# An antibody Fv against glycine cleavage system H protein

The target was the glycine cleavage system H protein of Sordariomycetes fungi, a small lipoyl carrier. Its site consisted mainly of β-strands and the loops beside them.

Target sequence: MIKRYTQDHEWIDLSADRKRATIGVSEYAAKELGDVVYVELPIVGEVIEQGDAMGAVESVKSASDINAPIRCKITDGNSTLEAKPSTINDVPEDDSNGGGWIAKVEVDETGAKQFDELMDAEAYKAFITE

Starting Fv: VH: QVQLQESGPGLVKPSETLSLTCTVSGFPVSRLILHWVRQAPGKGLEWLGVIYNNGNTRYNTPFTSRLTISVDTSKNQFSLKLSSVTAADTAVYYCARSRLLLLIHWGQGTLVTVSS VL: EIVLTQSPDFQSVTPKEKVTITCRASQSVGDRLHWYQQKPDQSPKLLIKHASTLLSGIPSRFSGSGSGTDFTLTINSLEAEDAATYYCQQSHSTLWTFGQGTKLEIK

Folding the sequences together gives this model.
């Protein structure tokens, strides 16, 4: 399980077989958003291209898209966020049950290659401290 | 696929409550994010507010004391109530559905006139 | 509140000409600026999302540009059917706002 990040502050955790992944928003993004009051989840079954919006987050401050880090097919949305969107603030990078992950996806060869071009944790840490 | 249709009285007296219903077909109203937008005659579009699929609402600042948006899942409808109306509330009222922060489906609109 | 100011309010245009409409935001909205077309006696129709992305089925003569506070809608070679009022709208704030509109008429 290897986690990588986008410039738009999404994280993606790719499975060892590179065929499945979990996606969410970074801790940095969750802090910058402030109190999250609504999450619009991805639609299961949709194939989404890299960089296209898959969901949206609304906070007390503003609203923002959640963009697909890679080309992928949505297999699940974290429905617990409909009732308790503040989970994004509490545990944004937790990909377990009860965590703040947004979507689980299937990954093809194109998506797996795109994953390899994303920032690792060290590069992302440098990116957000500028 | 998703279709929206506004209904309600065309005439409302000043100081009374304007009440409109939007009937949703093609999809359960409880799964949609739904908005009201109005347009005074010869004027531009004004966003009034939203009801999310979790039941939460958000209203544009001038309307926070007068506006209520609610859902009736049994009739597959959502509604607008605007209290204490004046002639300034005369407008075409649209219901609309959003996806990913975009207003992608609109009703046909219904004119409401506030007049004695 | 984010105020969107469009220019011009009204423009009378000859077919086949290029039309430019601007929208200026009172504070940055990033690329969260969308354009709608409203023909007479019709409901609005989304044309362009995220400043520059055309919706499916929208003619390629329409284009959008800009980010932050300054945005432009362009109609390259106007058609008679493009006579309508055009609105910008921002979704950056939780309180959505529309520009005042730009009405295009054919000479």
């Amino acid at each position: 399980m290897i986690k990588r990040y986008t410039q738009d502050h999404e994280w993606i955790d790719l499975s060892a077989d590179r065929k499945r992944a979990t996606i969410g928003v970074s801790e940095y993004a969750a802090k910058e958003l402030g109190d999250v009051v609504y999450v619009e989840l991805p639609i299961v079954g949709e194939v989404i291209e890299q960089g296209d919006a898959m969901g949206a987050v609304e906070s007390v401050k503003s609203a923002s898209d959640i963009n697909a880090p890679i080309r992928c097919k949505i297999t699940d949305g974290n429905s617990t966020l409909e009732a308790k969107p503040s989970t994004i603030n509490d545990v944004p990078e937790d990909d377990s049950n009860g965590g703040g992950w947004i979507a689980k996806v299937e990954v093809d060869e194109t998506g797996a290659k795109q994953f390899d071009e994303l920032m690792d944790a060290e590069a992302y840490k440098a990116f957000i401290t500028e | 696929q998703v279709q929206l249709q506004e209904s309600g009285p065309g005439l409302v007296k000043p100081s009374e409550t304007l009440s409109l219903t939007c009937t949703v077909s093609g999809f359960p109203v409880s799964r949609l994010i739904l908005h009201w937008v109005r347009q005074a005659p010869g004027k531009g579009l004004e966003w009034l507010g939203v009801i999310y699929n979790n039941g939460n609402t958000r209203y544009n600042t001038p309307f926070t004391s007068r506006l209520t948006i609610s859902v009736d899942t049994s009739k597959n409808q959502f509604s607008l109530k605007l209290s204490s109306v004046t002639a300034a509330d005369t407008a075409v009222y649209y219901c609309a559905r959003s996806r990913l922060l975009l207003l992608i489906h609109w009703g046909q609109g219904t004119l409401v006139t506030v007049s004695s | 509140e984010i105020v969107l100011t469009q220019s011009p309010d009204f423009q009378s245009v000859t077919p086949k000409e290029k039309v430019t409409i601007t929208c200026r935001a009172s504070q940055s909205v990033g690329d969260r600026l969308h354009w709608y077309q409203q023909k007479p006696d019709q409901s609005p129709k989304l044309l362009i999302k995220h400043a520059s992305t055309l919706l499916s089925g929208i003619p390629s003569r329409f284009s959008g540009s800009g980010s932050g506070t300054d945005f432009t809608l362009t109609i390259n070679s106007l058609e008679a059917e493009d006579a309508a009022t055009y609105y910008c709208q921002q979704s950056h704030s939780t309180l959505w706002t529309f520009g005042q509109g730009t009405k295009l008429e054919i000479k």

All structures and binding outcomes here were predictions drawn from modelled interfaces, not measurements. H: and L: mark the antibody's heavy and light chains, and unprefixed residues belong to the target. Numbering is sequential along each chain. Each mutant was made from the parent, the best design so far, which changed only where stated.

## The light chain and its heavy-chain neighbours

The first mutant was H:L34F/H:N56Q/H:S98L/L:R32Q. L:R32 had formed a salt bridge with D65, H:S98 had grazed E40, and the other two had no steady contact. Given these replacements, binding was expected to be greatly diminished. No reliable pose emerged, so no single replacement could be blamed.

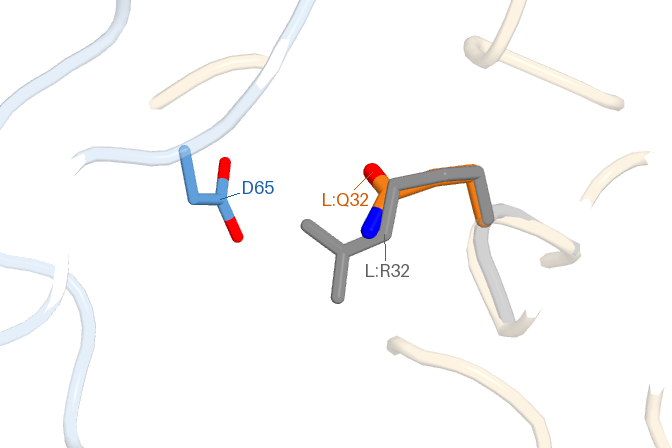
L:R32Q near D65, overlaid on the parent's pose, with the old side chain gray, the new one orange and the target blue. In every panel, a dashed line is a polar contact in that particular model; the text counts only contacts that most of the models share.

L:W96K replaced a CDR-L3 tryptophan that had no steady target contact. Once it was in the sequence, predicted affinity was higher, and this mutant became the parent. The lysine formed a salt bridge with E58, probably helping by giving that carboxylate a charged partner.

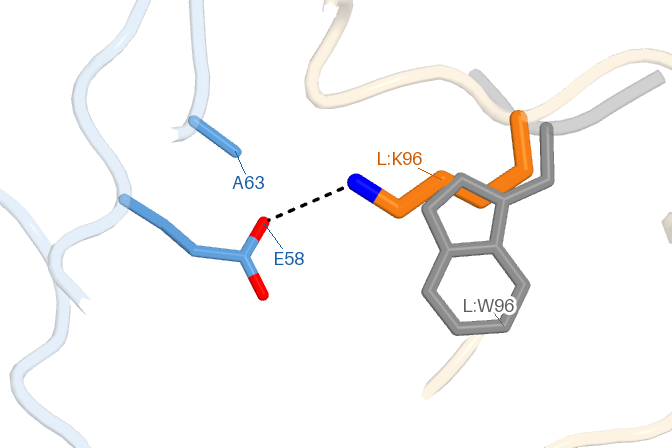
L:W96K with E58 and A63.

L:T94S removed a methyl group from a threonine that had brushed the stretch from E58 to A63. Computed affinity afterwards stood about level with the parent's. Serine hydrogen-bonded to the V60 backbone and rested against S62, apparently an even trade.

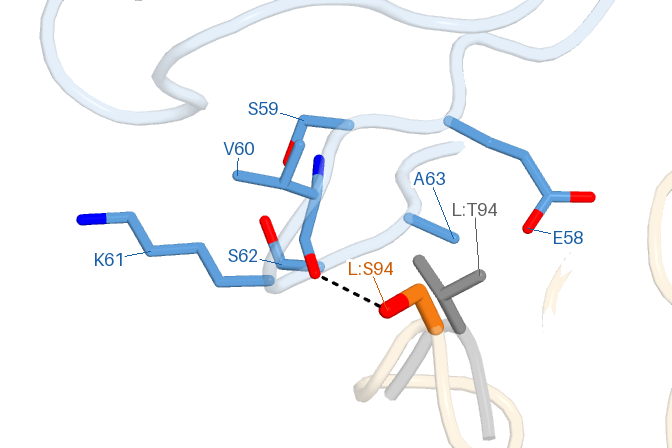
L:T94S beside E58 through A63.

In H:N56Q/H:S98N/L:D31N/L:K96W, the old heavy-chain residues had grazed V37 and E40 respectively, L:D31 had no steady contact, and L:K96 had paired with E58. This mutant was predicted to lose much of its affinity. It gave no trustworthy pose; removing the salt bridge plausibly contributed, although that change was not isolated here.

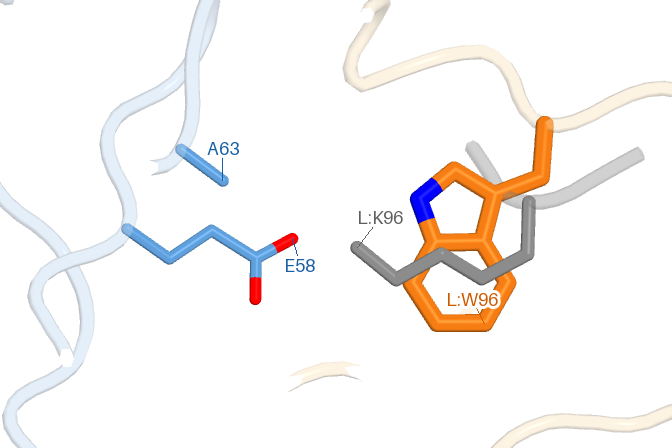
L:K96W with E58 and A63.

## CDR-H2 against V37 and Y38

H:Y52M/H:N53G changed two residues that had lain against Y38. H:Y52 had also hydrogen-bonded to E58, and H:N53 to Y38. What the pair did, basically, was sharply reduce predicted binding. The pose was uncertain, but neither methionine nor glycine could be expected to reproduce those side-chain hydrogen bonds.

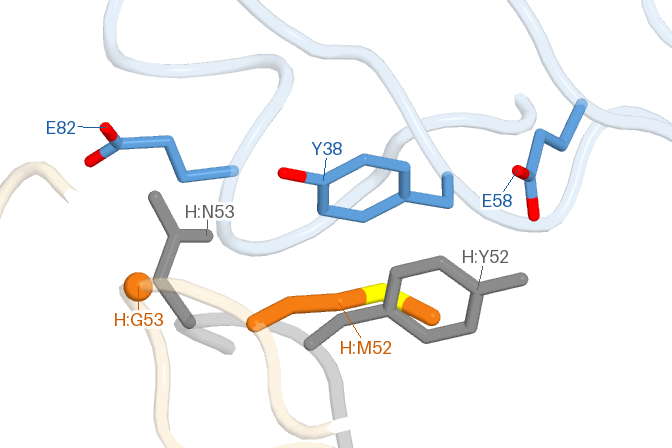
H:Y52M/H:N53G with Y38, E58 and E82.

H:R31E/H:N56L replaced a CDR-H1 arginine with no steady contact and an asparagine that had skimmed V37. Given this pair, binding was expected to improve, and both replacements were carried forward. H:L56 packed against V37, a likely hydrophobic gain, while H:E31 found no partner; their shares could not be separated. Elsewhere L:T94 gained contact with K61, while the L:K96 salt bridge and a hydrogen bond from H:N54 to the E82 backbone dropped out.

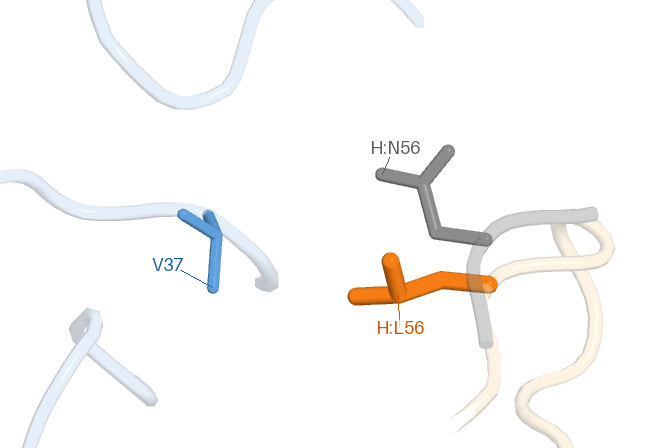
H:N56L beside V37.

## Around E58 and the V60–S62 loop

Next came H:I33P/H:S98R/L:R32Q/L:T94S. H:I33 had touched Y38 and E40, H:S98 had grazed E40, L:R32 had paired with D65, and L:T94 had lain along K61 and S62. Once these replacements were in, modelled affinity was higher, making this the parent.

H:R98 formed a salt bridge with E58, and L:S94 hydrogen-bonded to the backbone of V60 and K61. H:P33 kept the Y38 contact, neighbouring H:L32 met E40, and L:Q32 hydrogen-bonded to D65, although H:N53 and H:N54 left Y38. The new charge pair was a plausible contributor, but the gain belonged to the whole set.

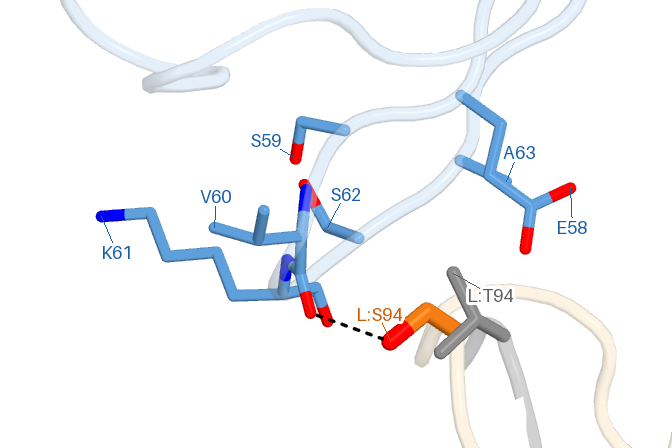
L:T94S along E58 through A63.

H:R98D reversed the charge of the CDR-H3 residue paired with E58. Predicted affinity then stood far below the parent's. No dependable pose was found; aspartate presumably exchanged attraction to E58 for repulsion.

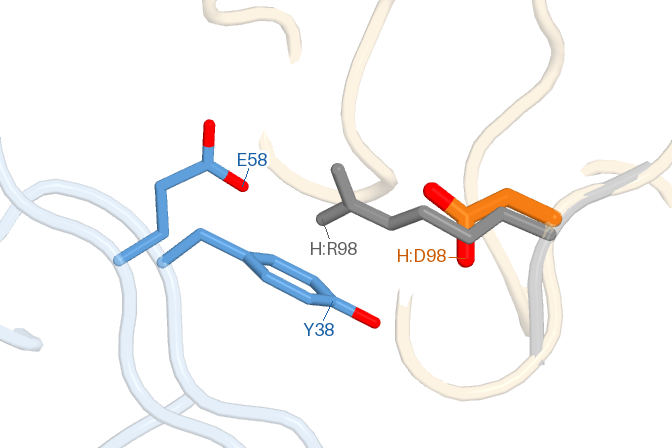
H:R98D overlaid on the parent's pose, with Y38 and E58.

H:E31R/H:P33I/L:Q32R/L:S94T restored four starting residues. H:E31 had been free of steady contacts, while H:P33 had met Y38, L:Q32 had met D65, and L:S94 had held the loop backbone. The mutant was predicted to lose considerable affinity. L:R32 only skimmed D65, and both L:T94 and H:R58 lacked the parent's hydrogen bonds to the loop. That looser hold may have mattered, though serine and threonine had been interchangeable in an earlier parent.

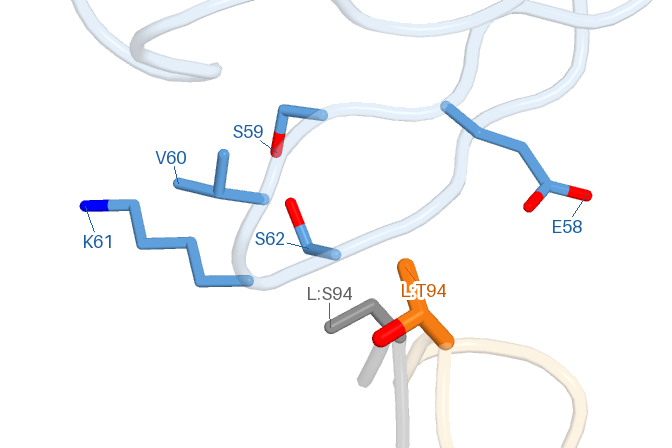
L:S94T beside E58 through S62.

## CDR-H3 and its neighbours on the strand face

In H:P33I/H:L100F, the proline had touched Y38, and the leucine had covered E40, A53 and G55 while its backbone hydrogen-bonded to E40. What this pair did was greatly reduce computed binding. Phenylalanine kept those contacts and added M54, and isoleucine reached E40, but H:L32 lost E40 and both H:N54 and H:L56 lost V37. The extra bulk may have shifted the neighbouring loops.

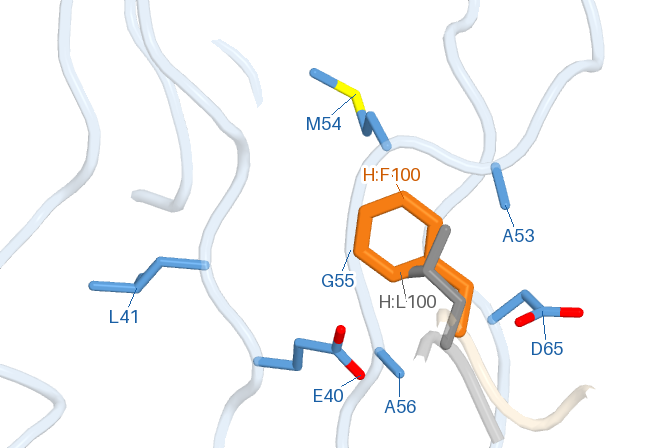
H:L100F with E40, A53, M54 and G55.

H:L100V/H:L101K changed that leucine and the next, which had rested on A56, A63, S64 and D65. Given both replacements, much weaker binding was expected. Valine lost the packing against E40, as did H:R99, while lysine gained a salt bridge with D65. That bridge perhaps failed to repay the cost of placing a charge against two alanines.

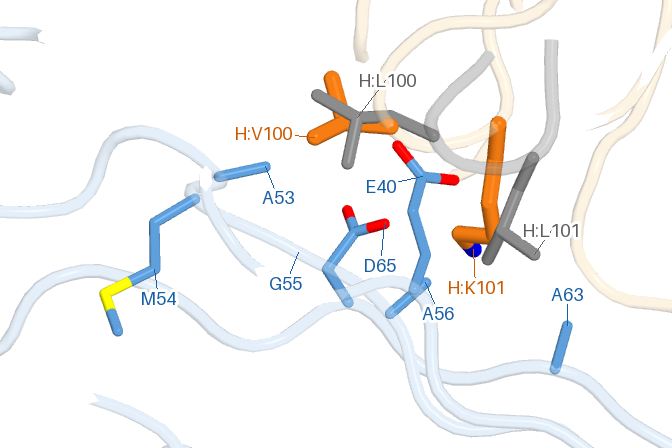
H:L100V/H:L101K with E40, A53, A56, A63 and D65.

H:R99K/L:S91R/L:S93G/L:S94Q altered both CDR3 loops. H:R99 had paired with E40 and leaned on I43, L:S91 had brushed A63, L:S93 had brushed K61 and S62, and L:S94 had bonded to V60 and K61. With these in the sequence, predicted affinity was far lower. H:K99 turned to E46 and L:R91 paired with E58, but L:G93 made no steady contact and L:Q94 lost the backbone bonds. New salt bridges apparently could not replace the contacts given up.

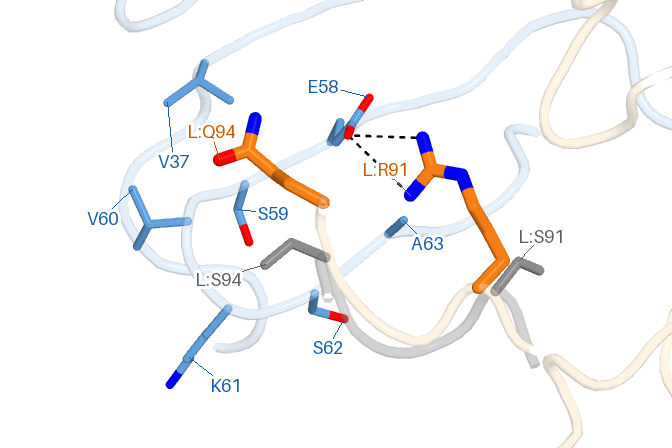
L:S94Q and L:S91R with V37 and E58 through A63.

H:L32H/H:P33F/H:L100K/L:H92R replaced residues that had touched, in turn, E40, Y38, the E40–A53–G55 patch and the A63 backbone. Modelled affinity afterwards stood far beneath the parent's. H:K100 reached E46, H:F33 covered Y38 and E40, and L:R92 kept the backbone bond. However, H:H32, H:R99 and H:K100 did not pack against E40, and L:Q32 let go of D65, which together may have explained the decline.

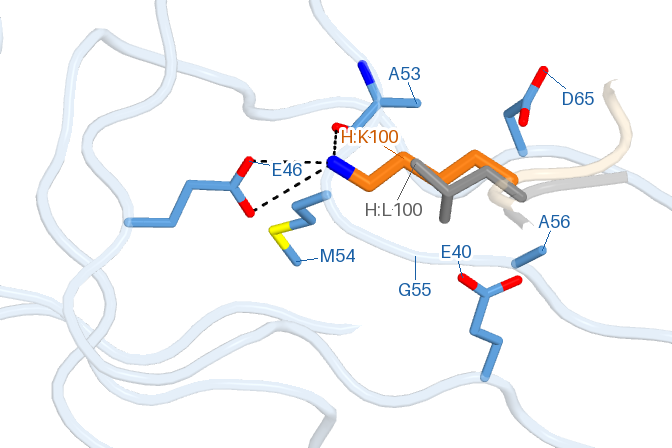
H:L100K with E40, E46, A53 and M54.

## Side chains facing E58 and the adjoining loop

H:Y52K replaced the tyrosine that had lain against Y38 and E58 and hydrogen-bonded to the latter. This mutant was predicted to lose a great deal of affinity. Lysine still touched Y38 and formed a salt bridge with E58, but no longer packed against that glutamate. The rigid ring probably supplied a fit that a flexible charge could not.

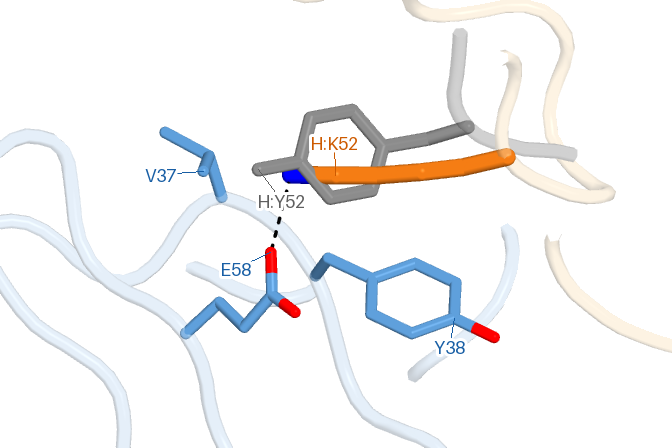
H:Y52K with V37, Y38 and E58.

L:S93R enlarged a serine that had only grazed K61 and S62. What it did, basically, was reduce predicted binding. Arginine gained no contact, and neighbouring L:S94 traded hydrogen bonds to V60 and K61 for others to E58, S59 and S62. That rearrangement, or repulsion from K61, may have been the cost.

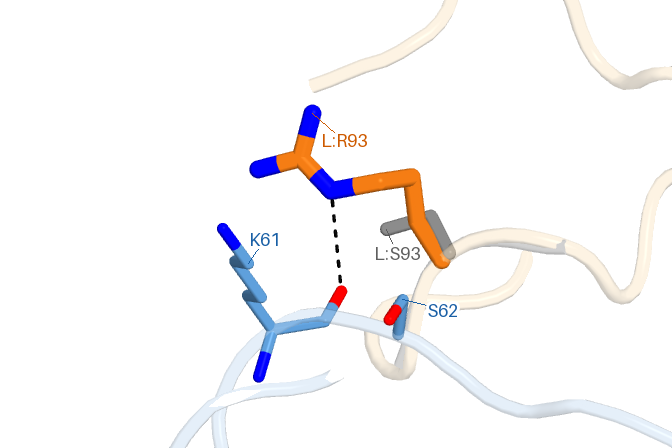
L:S93R beside K61 and S62.

H:R98Y replaced the arginine paired with E58. Given this replacement, binding was expected to be diminished. Tyrosine lay against E58 and hydrogen-bonded to it. The loss was smaller than with aspartate, suggesting that a positive partner suited E58 best here, a neutral donor less, and a negative one least.

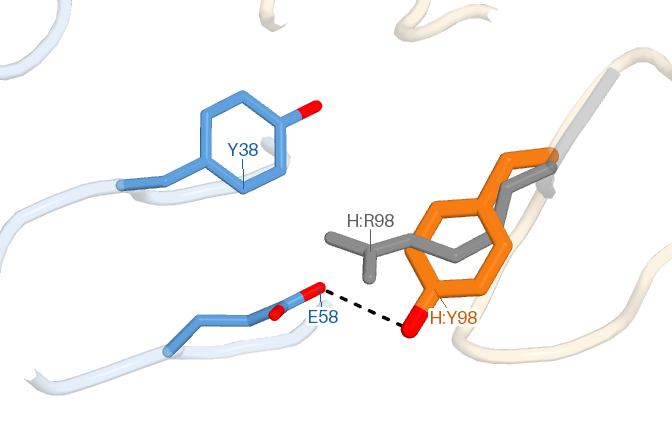
H:R98Y with Y38 and E58.

## The whole interface

The best design carried H:R31E/H:I33P/H:N56L/H:S98R/L:R32Q/L:T94S/L:W96K and was predicted to bind far better than the start. Its interface was modelled with confidence and included the salt bridge from L:K96 to E58.

Final Fv: VH: QVQLQESGPGLVKPSETLSLTCTVSGFPVSELPLHWVRQAPGKGLEWLGVIYNNGLTRYNTPFTSRLTISVDTSKNQFSLKLSSVTAADTAVYYCARRRLLLLIHWGQGTLVTVSS VL: EIVLTQSPDFQSVTPKEKVTITCRASQSVGDQLHWYQQKPDQSPKLLIKHASTLLSGIPSRFSGSGSGTDFTLTINSLEAEDAATYYCQQSHSSLKTFGQGTKLEIK

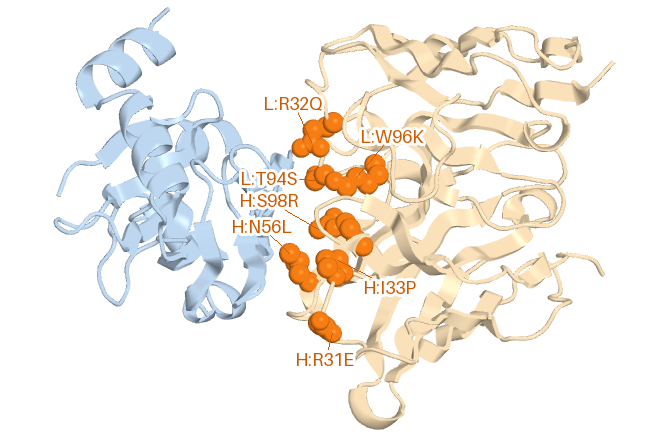
The final complex, with the target pale blue, the binder pale orange and side chains differing from the start as orange spheres.

The predictions favored positive partners for the central glutamates: H:R98 and L:K96 for E58, and H:R99 for E40. They favored aromatic H:Y52 against Y38 and E58, and leucines on the small nonpolar residues, with H:L56 on V37, H:L100 on A53 and G55, and H:L101 on A56 and A63. Compact H:P33 sat on Y38, small polar L:S94 held the V60–K61 backbone, and L:Q32 and L:H50 hydrogen-bonded to D65. Single replacements supported H:Y52, H:R98 and L:K96 most directly; the other preferences rested on combined replacements or contacts alone.

The predictions disfavored an acid in place of H:R98, lysine in place of H:Y52, arginine in place of L:S93, and combinations that disturbed H:R99 through H:L101. Even on this acidic surface, an added salt bridge did not improve predicted binding when it came at the expense of those well-packed residues.